Editing a Helical Minibinder Against an NAD(FAD)-Dependent Dehydrogenase

The target, an alphaproteobacterial NAD(FAD)-dependent dehydrogenase or one domain of it: MTQLKPVSDRLYVAGQIAPEDFAVAAEKGVHMVICNRPDGENPDQPTAQQMAHWAKEHGLSFVHIPVAGGQITPDAIARMEQALKEGWRDNGRVLAYCLSGMRSTALWAAAMVASKRQGVADVMSAAQMAGYDLTPLAPMLHMLEAQRPS

The 73-residue starting binder: SRMEELREELILLVEFHEFLIYNGKILIMLLEKAKKSGGDKKDVDEAINFGKHWVEANEVFVKKVKKYIKKIQ

Here is the predicted structure of the unmutated complex.
């Protein structure tokens, strides 16, 4: 059973989840699952399409936003902002996962700072409480915080 | 298990370092922007500030590795 780690009231992050975790996510009020793993990262991981199929069987929407090699790109950030906005509709919660949960947490933090929903100190503190040290992302987060909303 | 915990921590260390590498590429981009602008103060200051945070993050990485070395002993 994969541990679903809350980083806010409306987001859980996790390492690689299994098919049985979708039912648990649904019981916790999750409406959308986001996969941040590129397909083929590990030969025995389920594909994003397989995960999307299982999410649908539990009435959950599914979004694939791959992050390779720590590349928290502007496109990935924008896609994460849009997915979170959609998943949070109607008091929904979101579950984002990758191999360890680190990339999912990093992308969430970048999305919150870029959209001005949370500040750098707040996202780093929430990540640390969930077990993820986002210090290596701090240069990018400070840069995003200094930018005007687009 | 203890081996599973070690593996998970090493995965996190690798991911930490991958973010450092990516942010290093952003620093290079900011320096190229400052060079293209002829050393405009705003562009130079942006690169310096980013670089300071990047160095601080690298210092944290070294501390994490040292902590791991102690755990293995």
């Amino acid at each position: 059973m994969t541990q679903l780690k809350p980083v806010s009231d409306r987001l859980y992050v996790a390492g690689q989840i299994a098919p049985e975790d979708f039912a648990v996510a649904a019981e916790k009020g999750v409406h959308m699952v986001i996969c941040n793993r590129p397909d083929g990262e590990n030969p025995d991981q389920p594909t994003a399409q397989q995960m999307a199929h299982w999410a649908k069987e539990h009435g959950l929407s599914f979004v694939h936003i791959p992050v390779a090699g720590g590349q928290i790109t502007p496109d990935a950030i924008a896609r994460m902002e849009q997915a979170l906005k959609e998943g949070w509709r109607d008091n929904g919660r979101v579950l984002a996962y990758c191999l360890s949960g680190m990339r999912s947490t990093a992308l969430w933090a970048a999305a919150m700072v870029a959209s001005k929903r949370q500040g750098v100190a707040d996202v780093m503190s929430a990540a640390q409480m969930a077990g993820y040290d986002l210090t290596p992302l701090a240069p990018m987060l400070h840069m995003l915080e200094a930018q005007r909303p687009s | 298990s203890r081996m599973e915990e070690l593996r998970e921590e090493l995965i996190l260390l690798v991911e930490f370092h991958e973010f450092l590498i990516y942010n290093g590429k952003i620093l290079i981009m900011l320096l190229e922007k400052a060079k293209k602008s002829g050393g405009d103060k705003k562009d130079v200051d942006e690169a310096i500030n980013f670089g300071k945070h990047w160095v601080e993050a690298n210092e944290v990485f070294v501390k994490k590795v040292k902590k791991y070395i102690k755990k293995i002993q």

The target site combined loop residues (G69 to T73, L99, S100, Y132, D133) with helical ones (including M102, R103, A106 and much of T135 to M143). The binder's first helix lay across it, while its second met the stretch from D133 to M143. All structures and outcomes here were predicted, and none was measured. Each candidate was built from, and compared with, the running best.

1. Our calculations indicated that E15->K with K64->H strongly disfavored complex formation. No reliable pose emerged. Binder E15 had formed a salt bridge with target R103 and a hydrogen bond with S100, while binder K64 had paired with target D133. Placing lysine beside arginine and weakening the other charge pair could both have contributed.

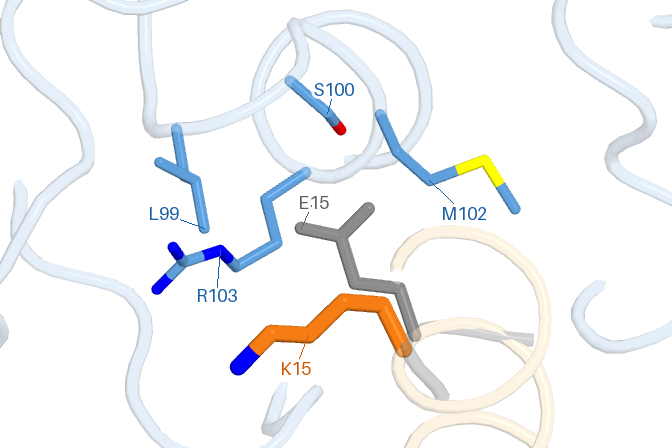
E15->K overlaid on the earlier pose near target S100 and R103, with the old side chain gray, the new orange and target residues blue. In every panel, a dashed line is a polar contact in that particular model; the text counts only contacts that most of the models share.

2. For F19->V with Y22->T, predicted binding deteriorated sharply. The complex could not be placed with confidence. Binder F19 had nestled among target G70, I72, M102, R103, A106, P136 and L137, and binder Y22 had covered G70 to I72 and M140. Shrinking both rings probably removed too much contact surface.

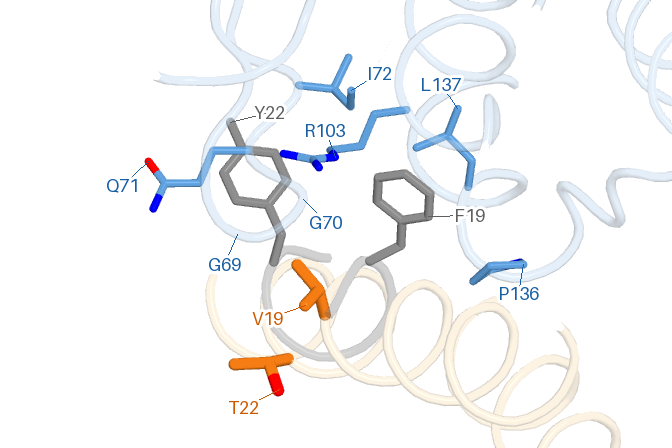
F19->V and Y22->T overlaid on the earlier pose near target G70, I72 and L137.

3. With F19->M and L20->Y, modelled binding worsened. The flexible methionine reached only target G70, M102 and P136, and the tyrosine merely retained the leucine's contact with P136. Binder N23 also lost its hydrogen bond to the target's M140 backbone. Neither edit was tested alone.

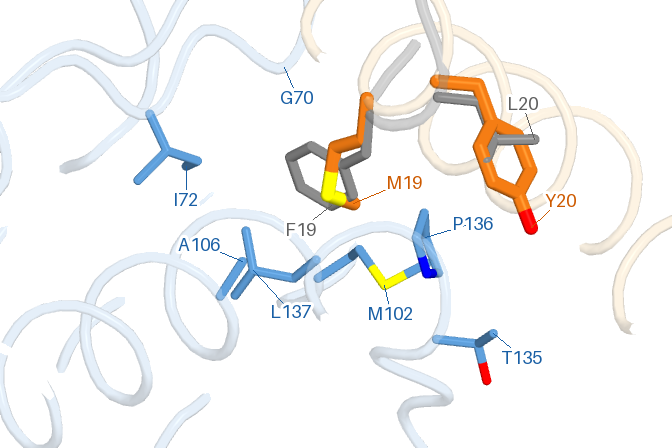
F19->M and L20->Y near target G70, M102 and P136.

4. Calculations indicated that E15->N with A57->R strongly disfavored association. No dependable pose was found. Neutral asparagine could not replace the salt bridge to target R103, and arginine may have crowded target T135, where the small alanine had rested.

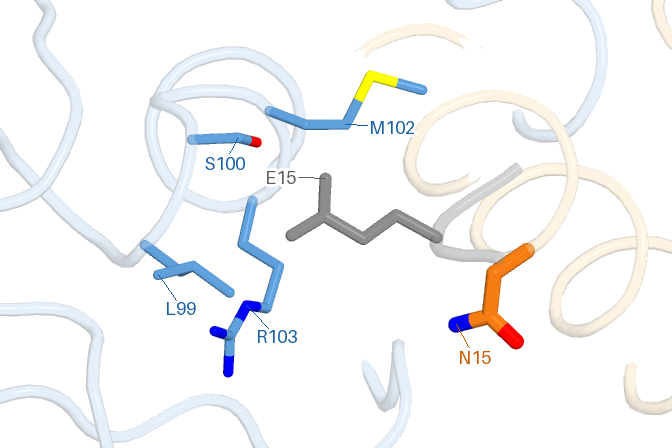
E15->N overlaid on the earlier pose near target S100 and R103.

5. For L12->Q with A57->L, predicted binding held steady. The glutamine gave up target Y132 and only grazed M102, while the leucine spread from target T135 onto P136 and P139. Loss and gain may have cancelled, and the edits were not kept.

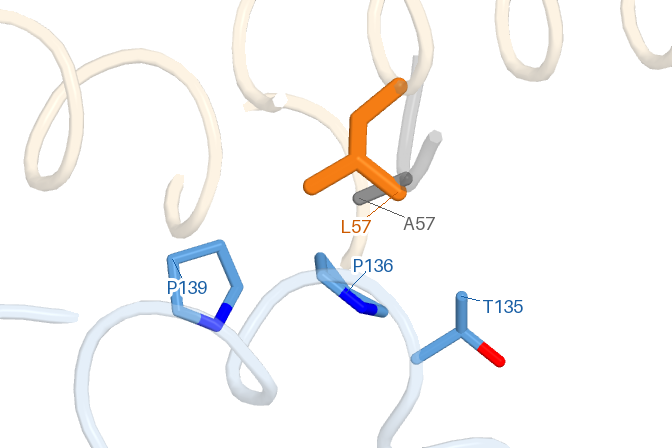
A57->L near target T135, P136 and P139.

6. With Y22->D and A57->P, modelled binding worsened greatly. The pose became uncertain. Aspartate offered a short, charged group where a ring had covered target I72 and M140, and proline probably distorted the binder's second helix beside target T135.

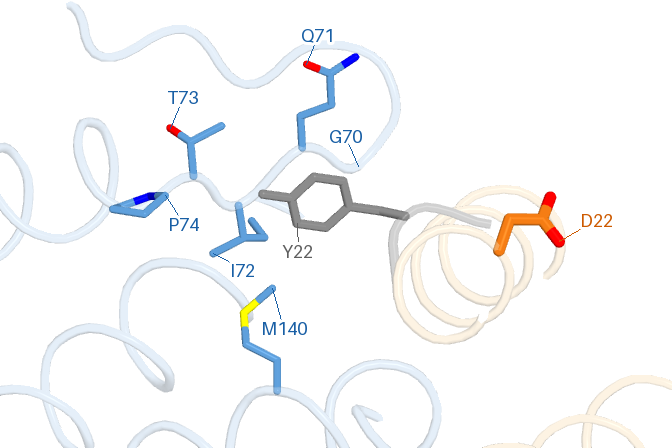
Y22->D overlaid on the earlier pose near target Q71, I72 and M140.

7. Calculations indicated that L20->T with F50->Y was roughly neutral toward complex formation. Threonine withdrew almost entirely from target P136, but tyrosine preserved the ring's contacts with target P139 and M143, suggesting room for a hydroxyl. The running best stayed unchanged.

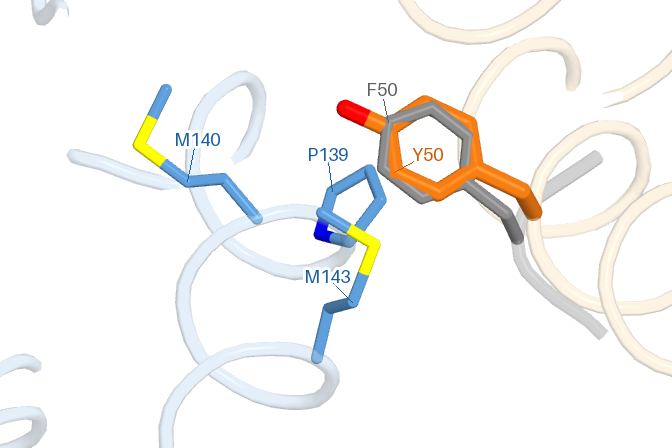
F50->Y near target P139 and M143.

8. For F19->I with Y22->N, predicted binding deteriorated. Isoleucine touched only target P136 and L137. Asparagine gained a hydrogen bond to the target's G70 backbone but surrendered the tyrosine's contacts with Q71, I72 and M140. The new bond apparently did not repay the lost surface.

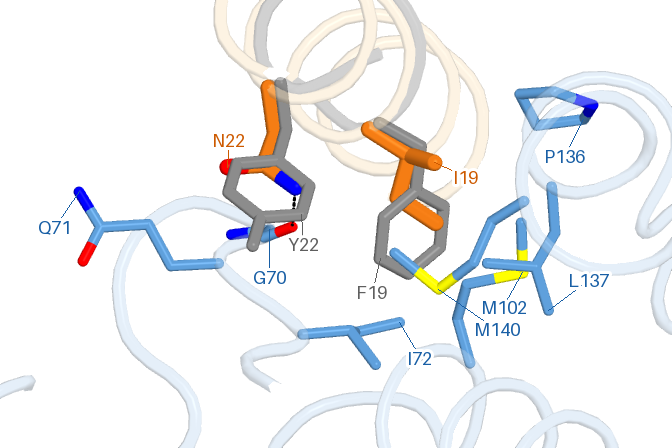
F19->I and Y22->N near target G70, I72, P136 and L137.

9. With E18->D and F19->E, modelled binding held. Aspartate stayed against target G69, while glutamate kept just G70 and P136 of the ring's partners. The contacts did not explain this tolerance of charge in a largely nonpolar spot. Neither edit was retained.

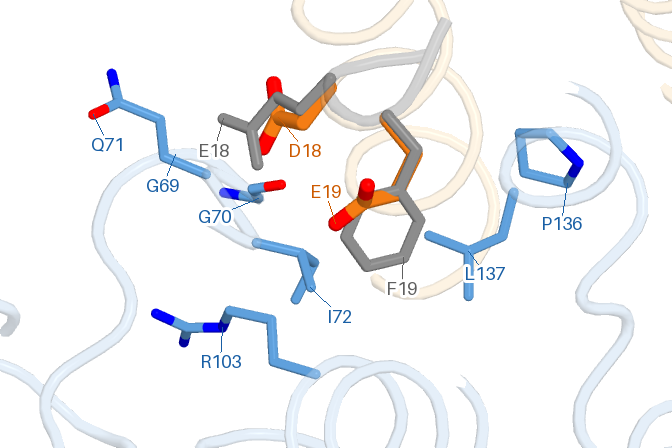
E18->D and F19->E near target G69, G70 and P136.

10. Calculations indicated that F19->I alone favored complex formation, and it became the running best. Isoleucine kept target G70, M102, P136 and L137 but released I72, R103 and A106; binder N23 lost its links to target P139 and M140. The compact, branched shape may have fitted better despite touching less. By comparison, Y22->N appeared responsible for the decline in candidate 8.

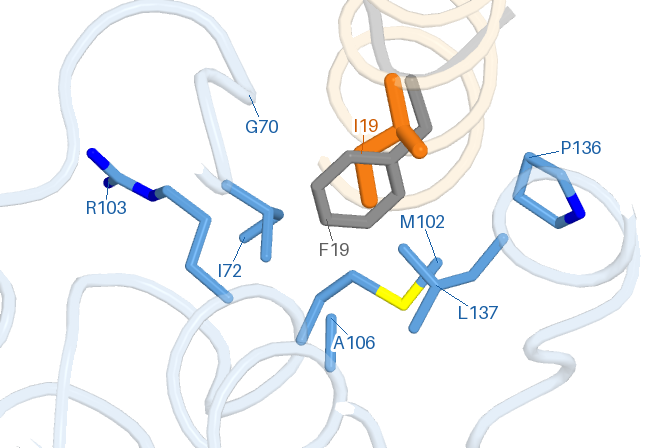
F19->I near target G70, M102, P136 and L137.

11. For H17->L with N23->Q, predicted binding improved, and both were carried forward. Binder N23 had hydrogen-bonded to the target's P136 backbone; the longer glutamine bonded to the M140 backbone and lay against L137 and P139. That reach plausibly helped, although binder position 17, with no lasting target contact, could have contributed through helix stability.

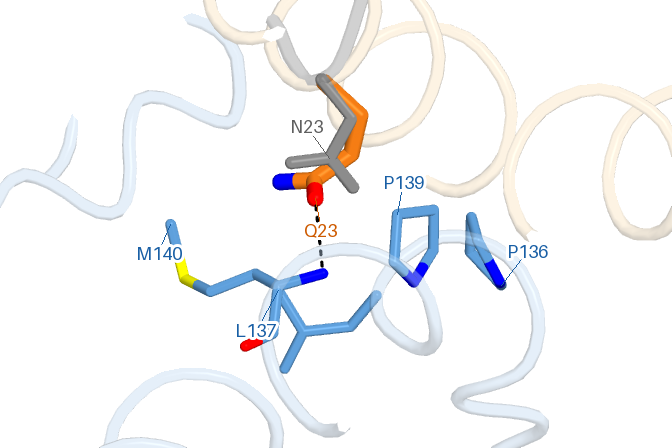
N23->Q near target P136, L137, P139 and M140.

12. With I19->L and L30->F, modelled binding worsened. Leucine gained target I72 and A106 but lost L137, as did binder Q23. Phenylalanine simply kept the contact with target M143. Losing L137 may have mattered, though the edits were not separated.

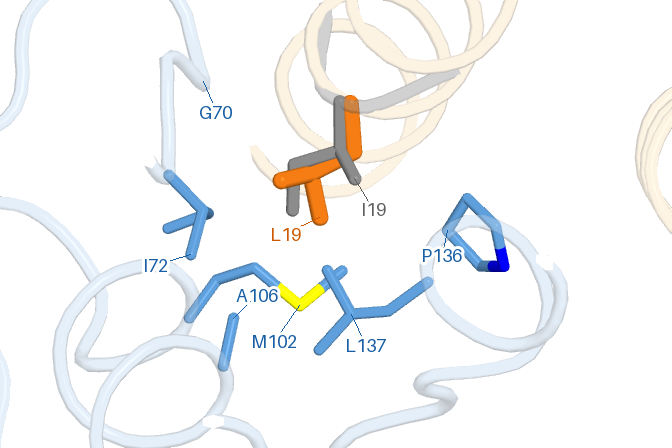
I19->L near target I72, A106 and L137.

13. Calculations indicated that F50->I strongly disfavored association. Isoleucine still met target P139 and M143, but binder W54 lost target P139 and binder Q23 lost target L137. Since tyrosine had been tolerated, a broad ring here probably supported the surrounding side chains.

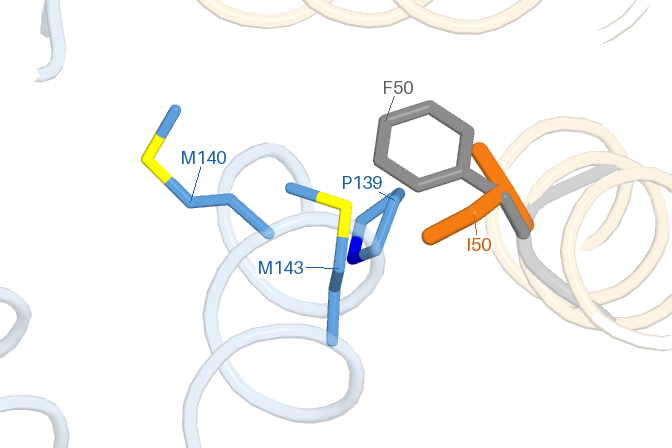
F50->I near target P139, M140 and M143.

14. For Y22->L, predicted binding deteriorated sharply. Leucine retained target Q71 and I72 but lost G70, and binder Q23 again slipped from target L137. Hydrophobicity alone seemed insufficient: the flat tyrosine probably suited this loop better than any smaller replacement tried.

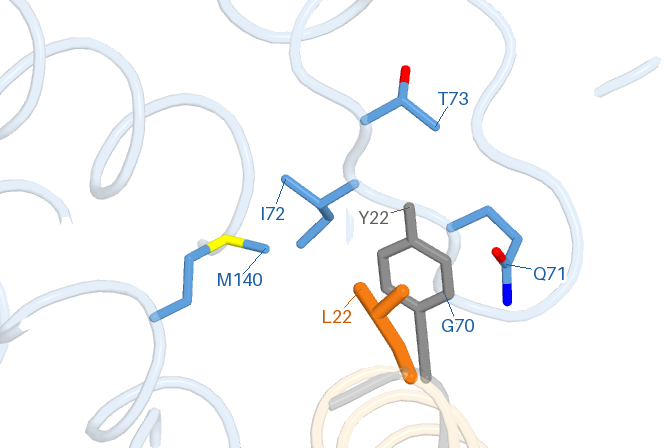
Y22->L near target G70, Q71 and I72.

15. With E15->L and I19->E, modelled binding worsened greatly. No credible pose remained. Leucine could neither pair with target R103 nor hydrogen-bond to S100, and glutamate replaced a nonpolar contact with target M102 and L137. Candidate 9 had tolerated glutamate at binder position 19, so suspicion fell on E15->L, though the backgrounds differed.

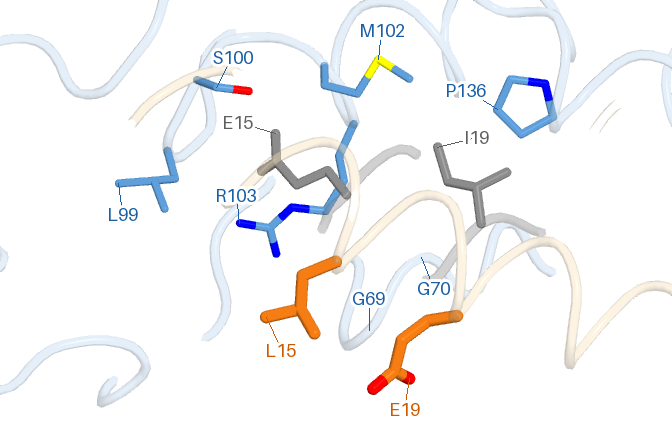
E15->L and I19->E overlaid on the earlier pose near target S100, M102 and R103.

16. Calculations indicated that I11->V with E46->D was about neutral toward complex formation. Valine still rested on target L99, and the shorter acid gave up only faint contacts with target M143 and Q147. The running best stood.

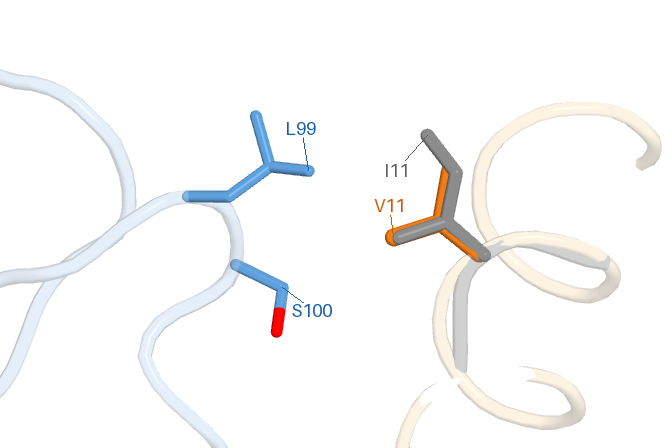
I11->V near target L99 and S100.

17. For L31->I with E46->D, predicted binding improved, and both were kept. Binder position 31 had no persistent target contact before or after, and aspartate again fell short of target M143 and Q147. Comparison with candidate 16 pointed tentatively to L31->I, but the contacts offered no explanation.

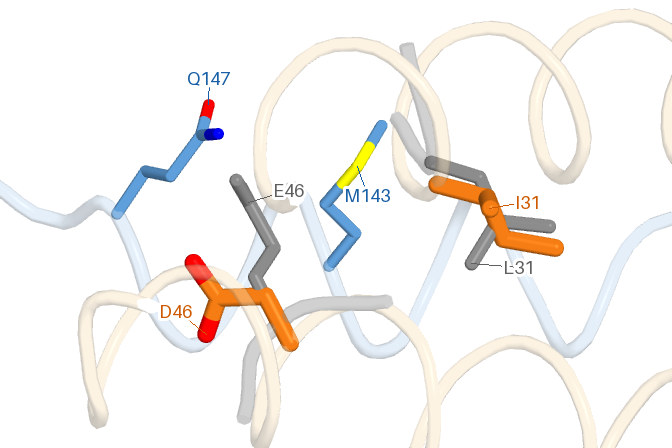
L31->I and E46->D, shown with target M143 and Q147.

18. With K64->T, modelled binding worsened. Lysine had lain against target D133 and formed a salt bridge with it; the short, neutral threonine did neither. As the sole edit, it suggested that this charge pair was useful.

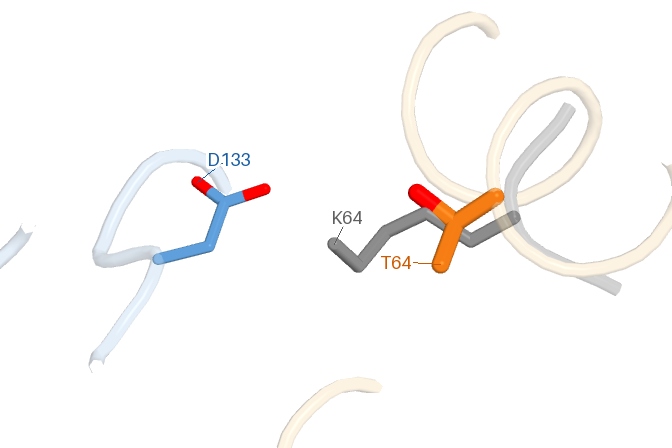
K64->T near target D133.

The overall best was candidate 17, which carried H17->L, F19->I, N23->Q, L31->I and E46->D. It had a confidently modelled interface and was predicted to bind far better than the start.

Its sequence: SRMEELREELILLVEFLEILIYQGKILIMLIEKAKKSGGDKKDVDDAINFGKHWVEANEVFVKKVKKYIKKIQ

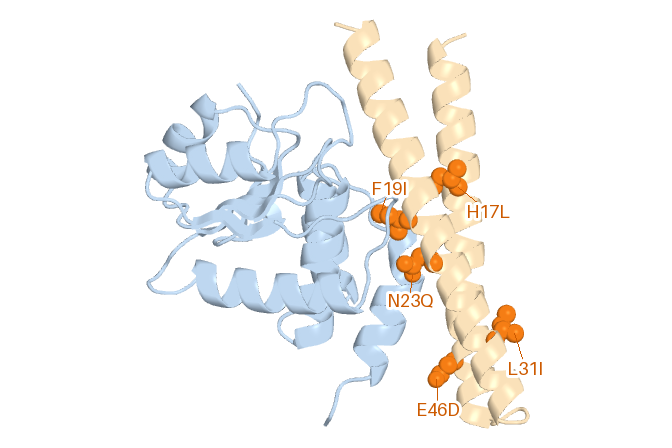
The final complex, target pale blue and binder pale orange, with side chains differing from the start as orange spheres.

The predictions favored a largely nonpolar interface flanked by charge pairs. The binder needed tyrosine at position 22 against the target loop around Q71 and I72, and an aromatic ring at 50 against target P139 and M143. Isoleucine was preferred at 19, facing target M102, P136 and L137. Glutamine at 23, reaching the target's M140 backbone, was favored alongside leucine at 17. Lysine suited position 64 opposite target D133, and glutamate appeared to suit 15 opposite target R103 and S100, although it was never changed alone.

The predictions argued against shrinking the rings at 22 and 50, removing either charge pair, and, less certainly, placing proline or arginine at 57. Touching more target residues did not by itself ensure better predicted binding.